Interviewer: The target is a bacterial quercetin dioxygenase-like cupin family protein: MEDAMRSIFDNFVVISPEKQVVEESNDSSLYERLGREYDGFKGHELISAYEFGEDWATWEMHPKGDEVVILLSGKVHFRLQLESGEELLTLENSGDYIIVPKGVWHTAKVDAKAGMIFITPGEGTQHKPA

The starting antibody Fv, numbered sequentially along each chain, is: VH: QVQLVQSGAEVKKPGASVKVSCKAFGYTFTNYDMHWVRQAPGQGLEWVGWIDPDDGETNYAQKFQGRVTMTRDTSISTAYMELSRLRSDDTAVYYCARADVILNYFDIWGQGTMVTVSS VL: DIQMTQSPSSVSASVGDRVTIACRASESIFGFLNWYQQRPGKAPQLLIYAADHLLSGVPSRFSGSGSGTDFTLTINSLQPEDFATYYCQQYLDPSNTFGGGTKLEIK

Modelled complex:
Amino acid sequence: MEDAMRSIFDNFVVISPEKQVVEESNDSSLYERLGREYDGFKGHELISAYEFGEDWATWEMHPKGDEVVILLSGKVHFRLQLESGEELLTLENSGDYIIVPKGVWHTAKVDAKAGMIFITPGEGTQHKPA
Amino acid sequence: QVQLVQSGAEVKKPGASVKVSCKAFGYTFTNYDMHWVRQAPGQGLEWVGWIDPDDGETNYAQKFQGRVTMTRDTSISTAYMELSRLRSDDTAVYYCARADVILNYFDIWGQGTMVTVSS
Amino acid sequence: DIQMTQSPSSVSASVGDRVTIACRASESIFGFLNWYQQRPGKAPQLLIYAADHLLSGVPSRFSGSGSGTDFTLTINSLQPEDFATYYCQQYLDPSNTFGGGTKLEIK
Repeated sequence: MEDAMRSIFDNFVVISPEKQVVEESNDSSLYERLGREYDGFKGHELISAYEFGEDWATWEMHPKGDEVVILLSGKVHFRLQLESGEELLTLENSGDYIIVPKGVWHTAKVDAKAGMIFITPGEGTQHKPA
Repeated sequence: QVQLVQSGAEVKKPGASVKVSCKAFGYTFTNYDMHWVRQAPGQGLEWVGWIDPDDGETNYAQKFQGRVTMTRDTSISTAYMELSRLRSDDTAVYYCARADVILNYFDIWGQGTMVTVSS
Repeated sequence: DIQMTQSPSSVSASVGDRVTIACRASESIFGFLNWYQQRPGKAPQLLIYAADHLLSGVPSRFSGSGSGTDFTLTINSLQPEDFATYYCQQYLDPSNTFGGGTKLEIK
């Protein structure tokens, strides 16, 4: 290995159902490769990271598995549409996290520019306007 | 080598039914949704619906609800679309198309099946 | 249902020309838009996904732009193989809707 550390913001990680680990560069062809190279991404997990300066424009839902979201910096409010009712969860300290259950619509309001890690099943992710 | 091969052309009378098949090669059939899209002569593309071949779940465009049935046989990697109570305006080429699981575009299309409905 | 409107319905152009095709959604689809090319007698083929991402292997003379409700496909320096019909497709939520198509003909 060379002498420089890698950033999860620049290189995403794919975990196979067999627990093999593949690094994927976060470039403009990333999601095309994810669709093409993993025979339908069945049972795979994506570990990604993004910064957000604005509220999310959409709700998201992952039908095939739970998602873990981990706050690295900033402050964000997640809204989850649970069967029991809407839940508001605030992430404000580095290391704060939430679990978004499969099938649950969620969105985020960004109070301070936030860096977050996502552990996402990826298959069949859906969106709707917020 | 990835491809979708459809059944041959059909000529039907109004009121009949048609069943079009689509056999998948070169990929894991149950890992991708299968869509059906039709195109009447000289007209644009019209989405008919999709089936998840893993569990058989379907979603149909409202226009076709009640007249279309999508099924599959996973042992032979084949999807089917059946359209009933045919009318002359159902005359079209019917395509099957595989959807990319990440980006949701139709990345592989069958060659098309011409269905002609005439009295 | 989200209505997709393409314009023009047809355009005549010469090899080497620059052509722009428009697609408009009846409500915001953000960037959930694909562009397909269909040559006569052939199945459609993807060119552009996510409004502006060129599929690997598609010539760089094709480009897409736009977000929200207004989208364009641009072809720079037309080649003989580009004379075809072009369709936009929205894929927000599980519903799918195609535009009416734009036929690009040789002048």

Designer: Every structure and binding outcome here is a computed prediction, not a measurement.

Interviewer: VH L103A shortens a leucine lying against the target's Tyr31 and Glu32. For binding, is that an upgrade or a downgrade?

Designer: A predicted downgrade, so the starting design remains the parent. Alanine makes no lasting target contact here, probably for lack of reach.

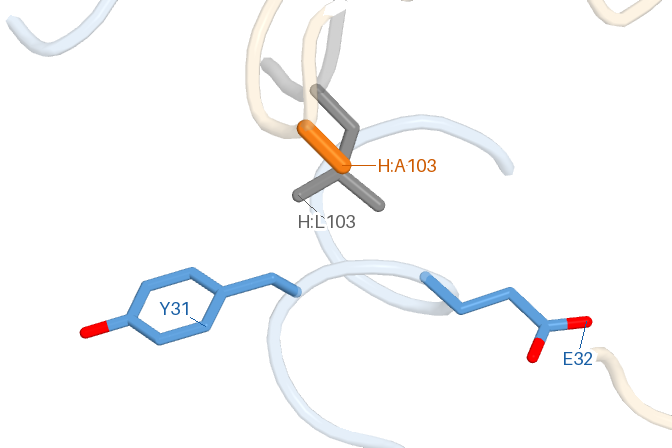
VH L103A, with the old side chain gray, the new one orange, and target Tyr31 and Glu32 blue. Here and below, any dashes link polar atoms that lie close in one sampled model; the text counts only contacts that most of the models share.

Interviewer: VH D33Y/I102M changes an aspartate with no stable contact and an isoleucine nestled among target Tyr31, Leu34, Gly35 and Phe41. What do you anticipate?

Designer: A predicted improvement, making this the parent. Methionine keeps those neighbours and adds target Gly122, while tyrosine brushes target Pro63, Lys64, Gly124 and Gln126. A longer, flexible chain may suit the hydrophobic patch, but either mutation could be responsible.

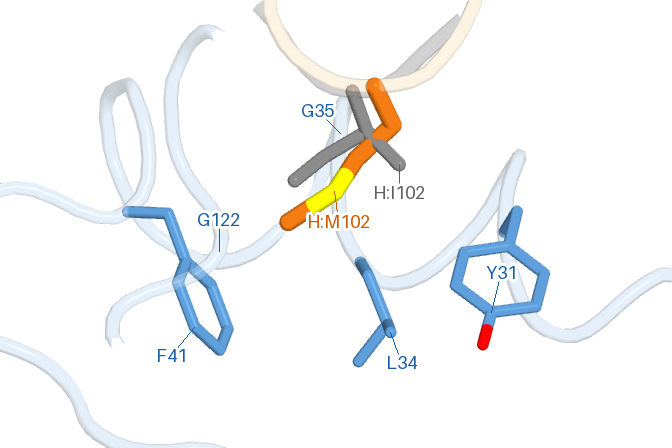
VH I102M among target Tyr31, Leu34, Gly35, Phe41 and Gly122.

Interviewer: In VL F30V/L55Y, the original phenylalanine covers target Ala57, Thr58 and Pro129, and the leucine meets target Glu32. Stronger or weaker than the parent?

Designer: About on par in the predictions, so the parent stays. Valine loses target Pro129 and tyrosine still meets Glu32. Neither position seems very particular, unless the effects cancel.

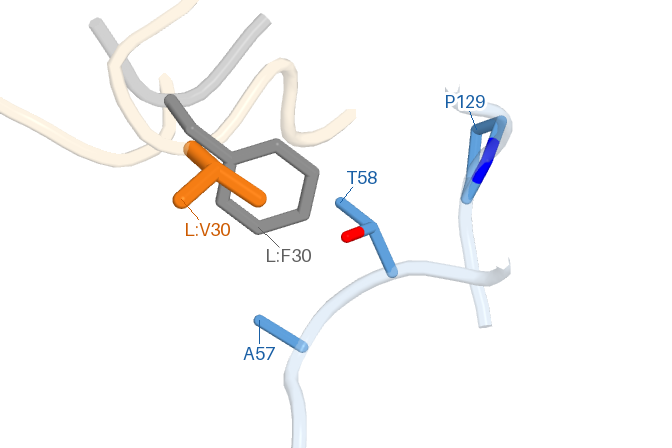
VL F30V beside target Ala57, Thr58 and Pro129.

Interviewer: VH D100N/L103A replaces an aspartate grazing target Gly35 and Arg36, plus that leucine against Tyr31 and Glu32. Is the effect on affinity positive, negative or null?

Designer: Positive, as computed, and both carry forward. Asparagine settles against target Gly35, and alanine retains Tyr31. Since VH L103A alone hurt earlier, I suspect that removing the charge lets the loop sit better on the target helix, though the parent has also changed.

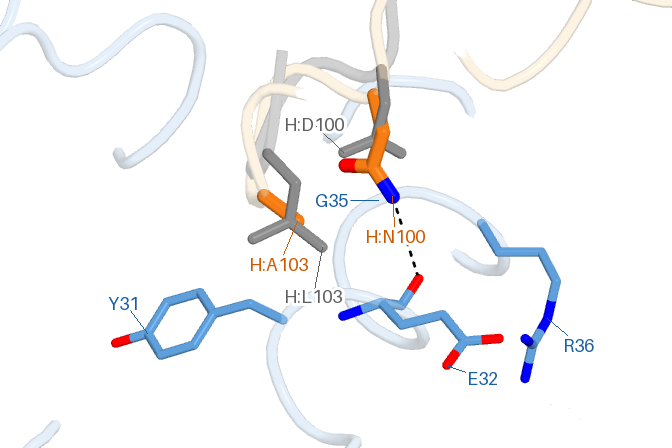
VH D100N/L103A with target Tyr31, Glu32, Gly35 and Arg36.

Interviewer: Which way does affinity shift with VL F30I, replacing the ring over target Ala57, Thr58 and Pro129?

Designer: Neither way, by prediction, so the parent stands. Isoleucine reaches only target Ala57, and VL Asp93 loses its hydrogen bonding to target His127. Those contacts appear dispensable.

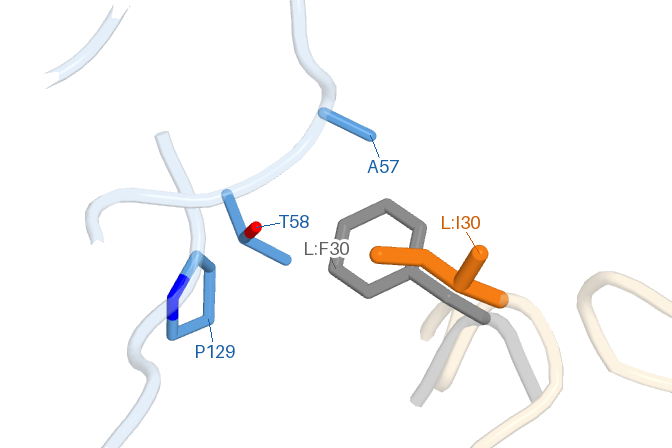
VL F30I beside target Ala57, Thr58 and Pro129.

Interviewer: Suppose that same VL F30I comes with VH F106L, at a phenylalanine without persistent target contact. Upgrade or downgrade?

Designer: A modelled upgrade, and the new parent. The leucine also stays off the target, isoleucine meets target Ala57, and VH Met102 gains target Glu123. Because VL F30I alone was neutral, VH F106L or the pairing probably helps, perhaps by repositioning CDR-H3.

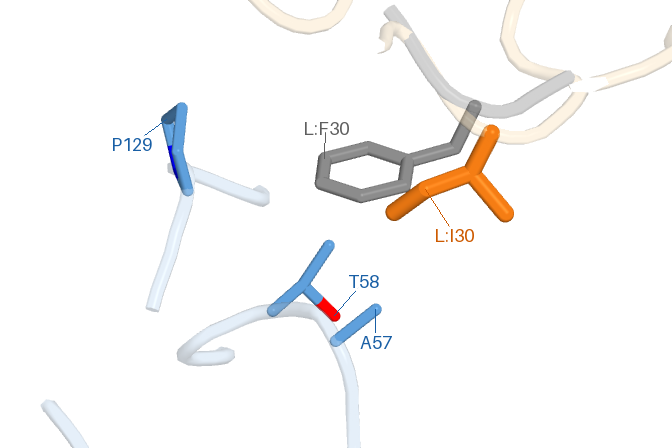
The VL F30I part of this mutant, with target Ala57, Thr58 and Pro129.

Interviewer: VH Thr28 hydrogen-bonds to target Asp39. VH Asn100 bonds to the target's Glu32 backbone and rests on Gly35. What would you expect from VH T28K/N100T?

Designer: A large predicted decline, so neither is kept. Lysine forms a salt bridge with target Asp39, but threonine only skims Gly35 and loses the backbone bond. VH Tyr32 and VH Val101 lose hydrogen bonds too. The new charge pair apparently cannot offset these losses.

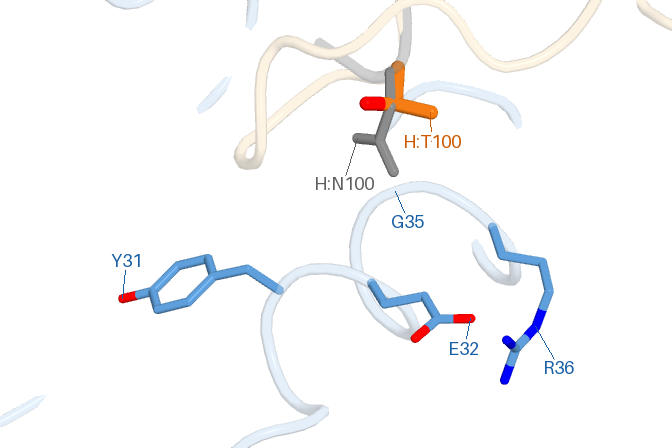
VH N100T with target Tyr31, Glu32, Gly35 and Arg36.

Interviewer: Take VH Y27F/Y105E with VL Y49F. The VH tyrosines graze target Asp39 and Glu32 respectively, while VL Tyr49 leans on target Glu32 and bonds to the Ser28 backbone. Stronger or weaker?

Designer: Far weaker in the model, and the parent stays. Lacking a hydroxyl, VL Phe49 loses the backbone bond. VH Glu105 also puts negative charge near target Glu32. Either could contribute.

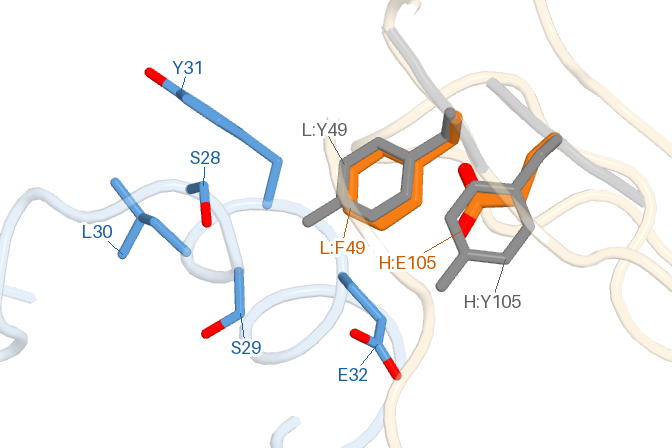
VL Y49F and VH Y105E beside target Ser28 through Glu32.

Interviewer: VH Y32H/D54N alters a tyrosine hydrogen-bonded to target Asp39 and Gly40, and an aspartate paired with target Lys42. Positive, negative or null?

Designer: The predicted effect is negative, so both are dropped. Histidine preserves the tyrosine's contacts, whereas neutral asparagine hardly reaches the lysine. The lost salt bridge is the likelier cause, though it isn't isolated.

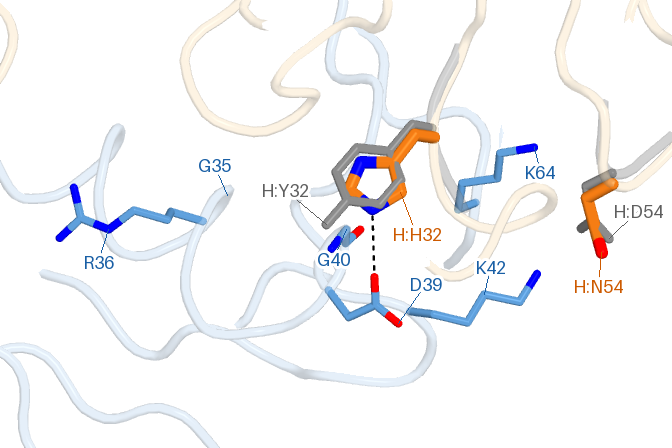
VH Y32H/D54N with target residues including Asp39, Gly40 and Lys42.

Interviewer: VH Val101 touches target Glu123 and shares a backbone hydrogen bond with Gly124. VH Tyr105 skims target Glu32, and VL His53 meets target Ser28. Where does VH V101T/Y105I with VL H53I move affinity?

Designer: Upward, by prediction, and all three join the parent. Threonine lies against target Gly124 and bonds to its backbone, while the isoleucines keep their predecessors' contacts. VH Asp55 gains a salt bridge to target Lys64. A small polar residue may suit that stretch of target backbone, but the credit belongs to the set.

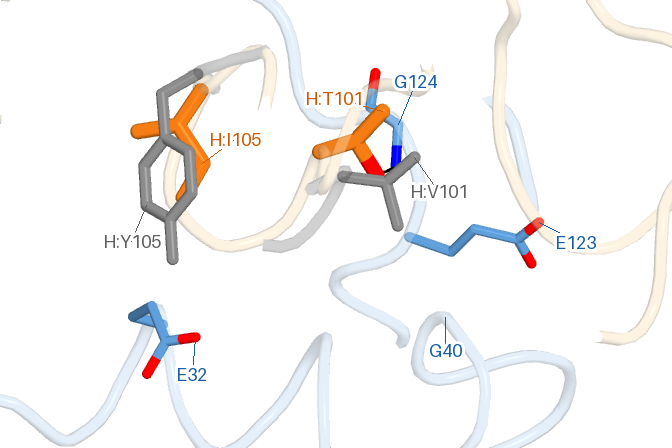
VH V101T/Y105I with target Glu32, Gly40, Glu123 and Gly124.

Interviewer: VH M102F/I105R replaces the methionine in the target's hydrophobic patch and the isoleucine just reaching target Glu32. Upgrade or downgrade?

Designer: A steep predicted downgrade, leaving the parent unchanged. Phenylalanine misses target Gly122, and arginine makes no salt bridge with Glu32. VH Asn100 and VH Thr101 lose their bonds to target Glu32 and Gly124, suggesting that the added bulk displaces the loop.

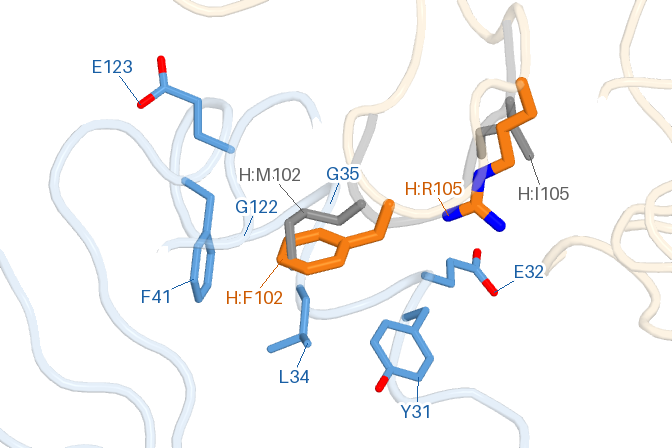
VH M102F/I105R with target residues including Tyr31, Glu32, Phe41 and Gly122.

Interviewer: VL Ile30 meets target Ala57, VL Phe32 meets target Thr58 and His127, and VL Leu92 spans target His127 through Pro129. What do you anticipate from VL I30F/F32Q/L92W?

Designer: A sharp decline in predicted binding, so none survives. Phenylalanine and tryptophan both add target Thr58, but glutamine has no steady partner. Losing the ring against target His127 may be costly, or tryptophan may fit awkwardly.

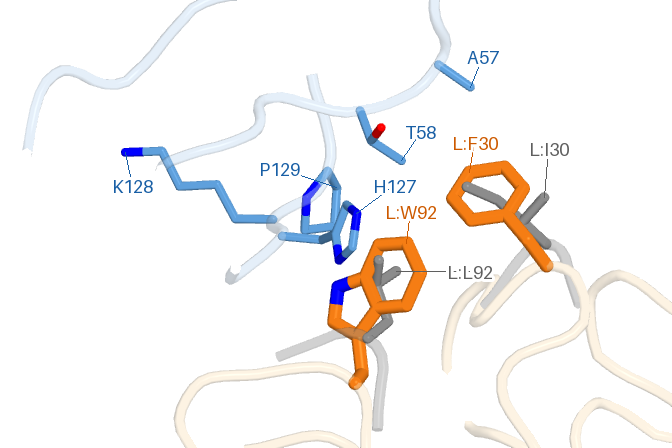
VL I30F/L92W with target Ala57, Thr58, His127, Lys128 and Pro129.

Interviewer: VH D52N neutralizes an aspartate salt-bridged to target Lys64. Stronger or weaker?

Designer: Weaker, as modelled, so aspartate stays. Asparagine is similar in size yet scarcely contacts the lysine, which suggests that the charge matters.

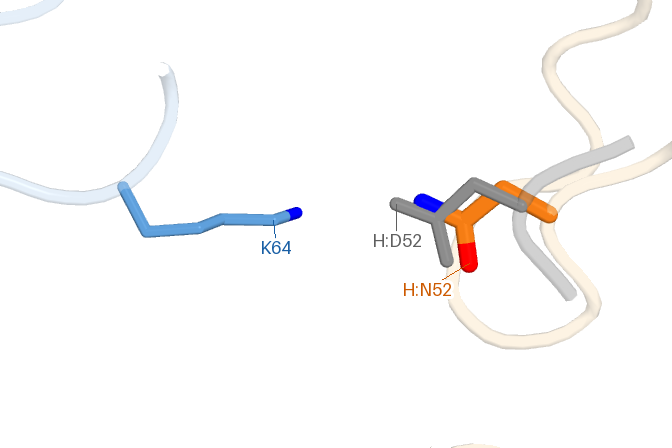
VH D52N beside target Lys64.

Interviewer: VL N96W replaces an asparagine with no sustained target contact. Positive, negative or null?

Designer: Positive in the predictions, and this becomes the parent. Tryptophan has no sustained target contact either, so the contacts don't explain the gain.

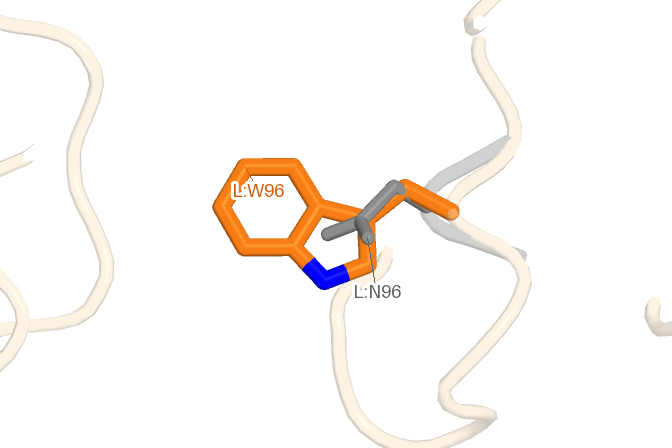
VL N96W, with no target residue close enough to draw.

Interviewer: Consider VH A99I/N100D with VL P94E. The alanine has no regular target partner, the asparagine holds the target's Glu32 backbone and Gly35, and the proline grazes target His127. Which way does affinity go?

Designer: Far downward, by prediction, and the parent stands. Aspartate keeps target Gly35 but loses the backbone bond, plausibly because its side chain cannot donate a hydrogen bond. Isoleucine finds no partner and glutamate merely brushes target Gln126; both may share the blame.

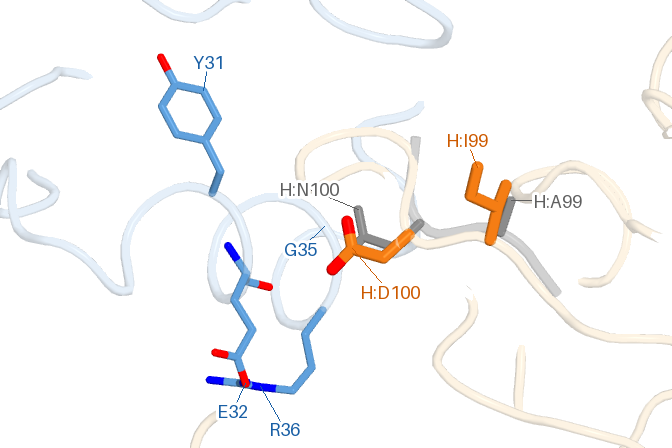
VH A99I/N100D with target Tyr31, Glu32, Gly35 and Arg36.

Interviewer: VL L55K puts lysine where leucine rests against target Glu32. Upgrade or downgrade?

Designer: A predicted sideways move, so leucine stays. Lysine makes only glancing contact with the glutamate. Nearby opposite charges don't guarantee a salt bridge.

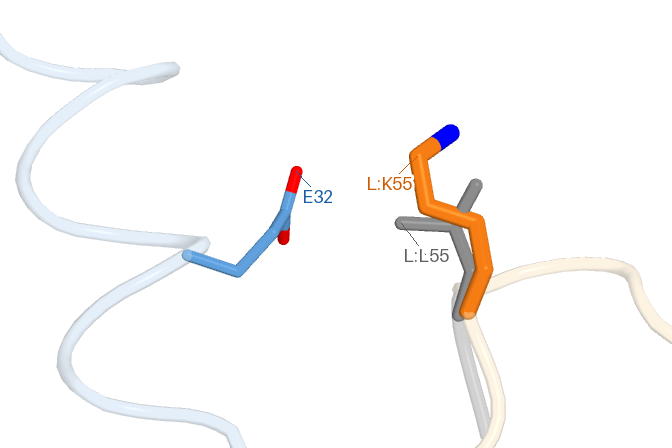
VL L55K beside target Glu32.

Interviewer: VH N100D/M102V changes the asparagine bonded to the target's Glu32 backbone and the methionine stretching across the hydrophobic patch to target Gly122. What would you expect?

Designer: A large computed decline, and neither is adopted. Aspartate again loses the backbone bond, and valine keeps the patch but falls short of target Gly122. Both losses may count.

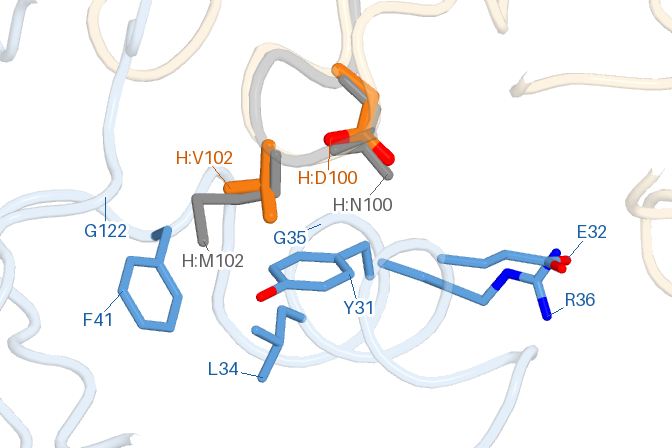
VH N100D/M102V with target residues including Glu32, Gly35, Phe41 and Gly122.

Interviewer: Which design is best overall?

Designer: The one carrying VH D33Y/D100N/V101T/I102M/L103A/Y105I/F106L and VL F30I/H53I/N96W, predicted to bind far better than the start: VH: QVQLVQSGAEVKKPGASVKVSCKAFGYTFTNYYMHWVRQAPGQGLEWVGWIDPDDGETNYAQKFQGRVTMTRDTSISTAYMELSRLRSDDTAVYYCARANTMANILDIWGQGTMVTVSS VL: DIQMTQSPSSVSASVGDRVTIACRASESIIGFLNWYQQRPGKAPQLLIYAADILLSGVPSRFSGSGSGTDFTLTINSLQPEDFATYYCQQYLDPSWTFGGGTKLEIK

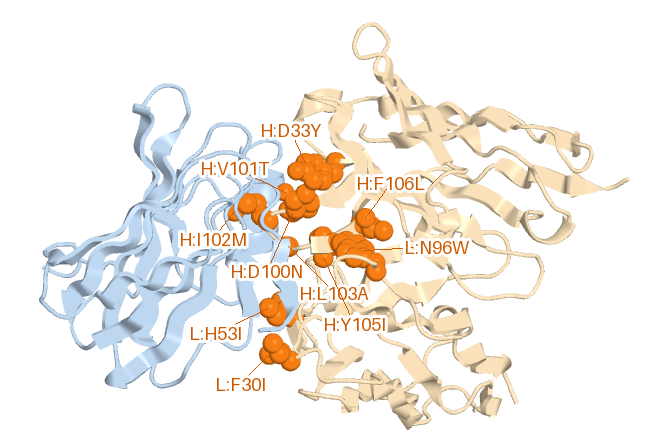
The final complex, with the target pale blue, the binder pale orange and side chains differing from the start as orange spheres.

Interviewer: What does this target want from a binder?

Designer: The predictions favor a CDR-H3 fitted closely to the target's helix and neighbouring loop. That means flexible, hydrophobic VH Met102 against target Tyr31, Leu34, Phe41 and Gly122, with neutral, polar VH Asn100 and VH Thr101 bonding to the target backbone. Around them, they favor aspartates at VH 52, 54 and 55 facing target Lys64 and Lys42, VH Tyr32 bonding to target Asp39 and Gly40, and aromatic VL Phe32 with VL Leu92 against target His127.

VL 30 and 55 appear tolerant, while VH Leu106 and VL Trp96 seem to help indirectly. The predictions argue against neutralizing VH Asp52. With less certainty, since these mutations came in combinations, they also disfavor neutralizing VH Asp54, aspartate or threonine at VH 100, phenylalanine or valine at VH 102, charge at VH 105, and removing the ring at VL 32.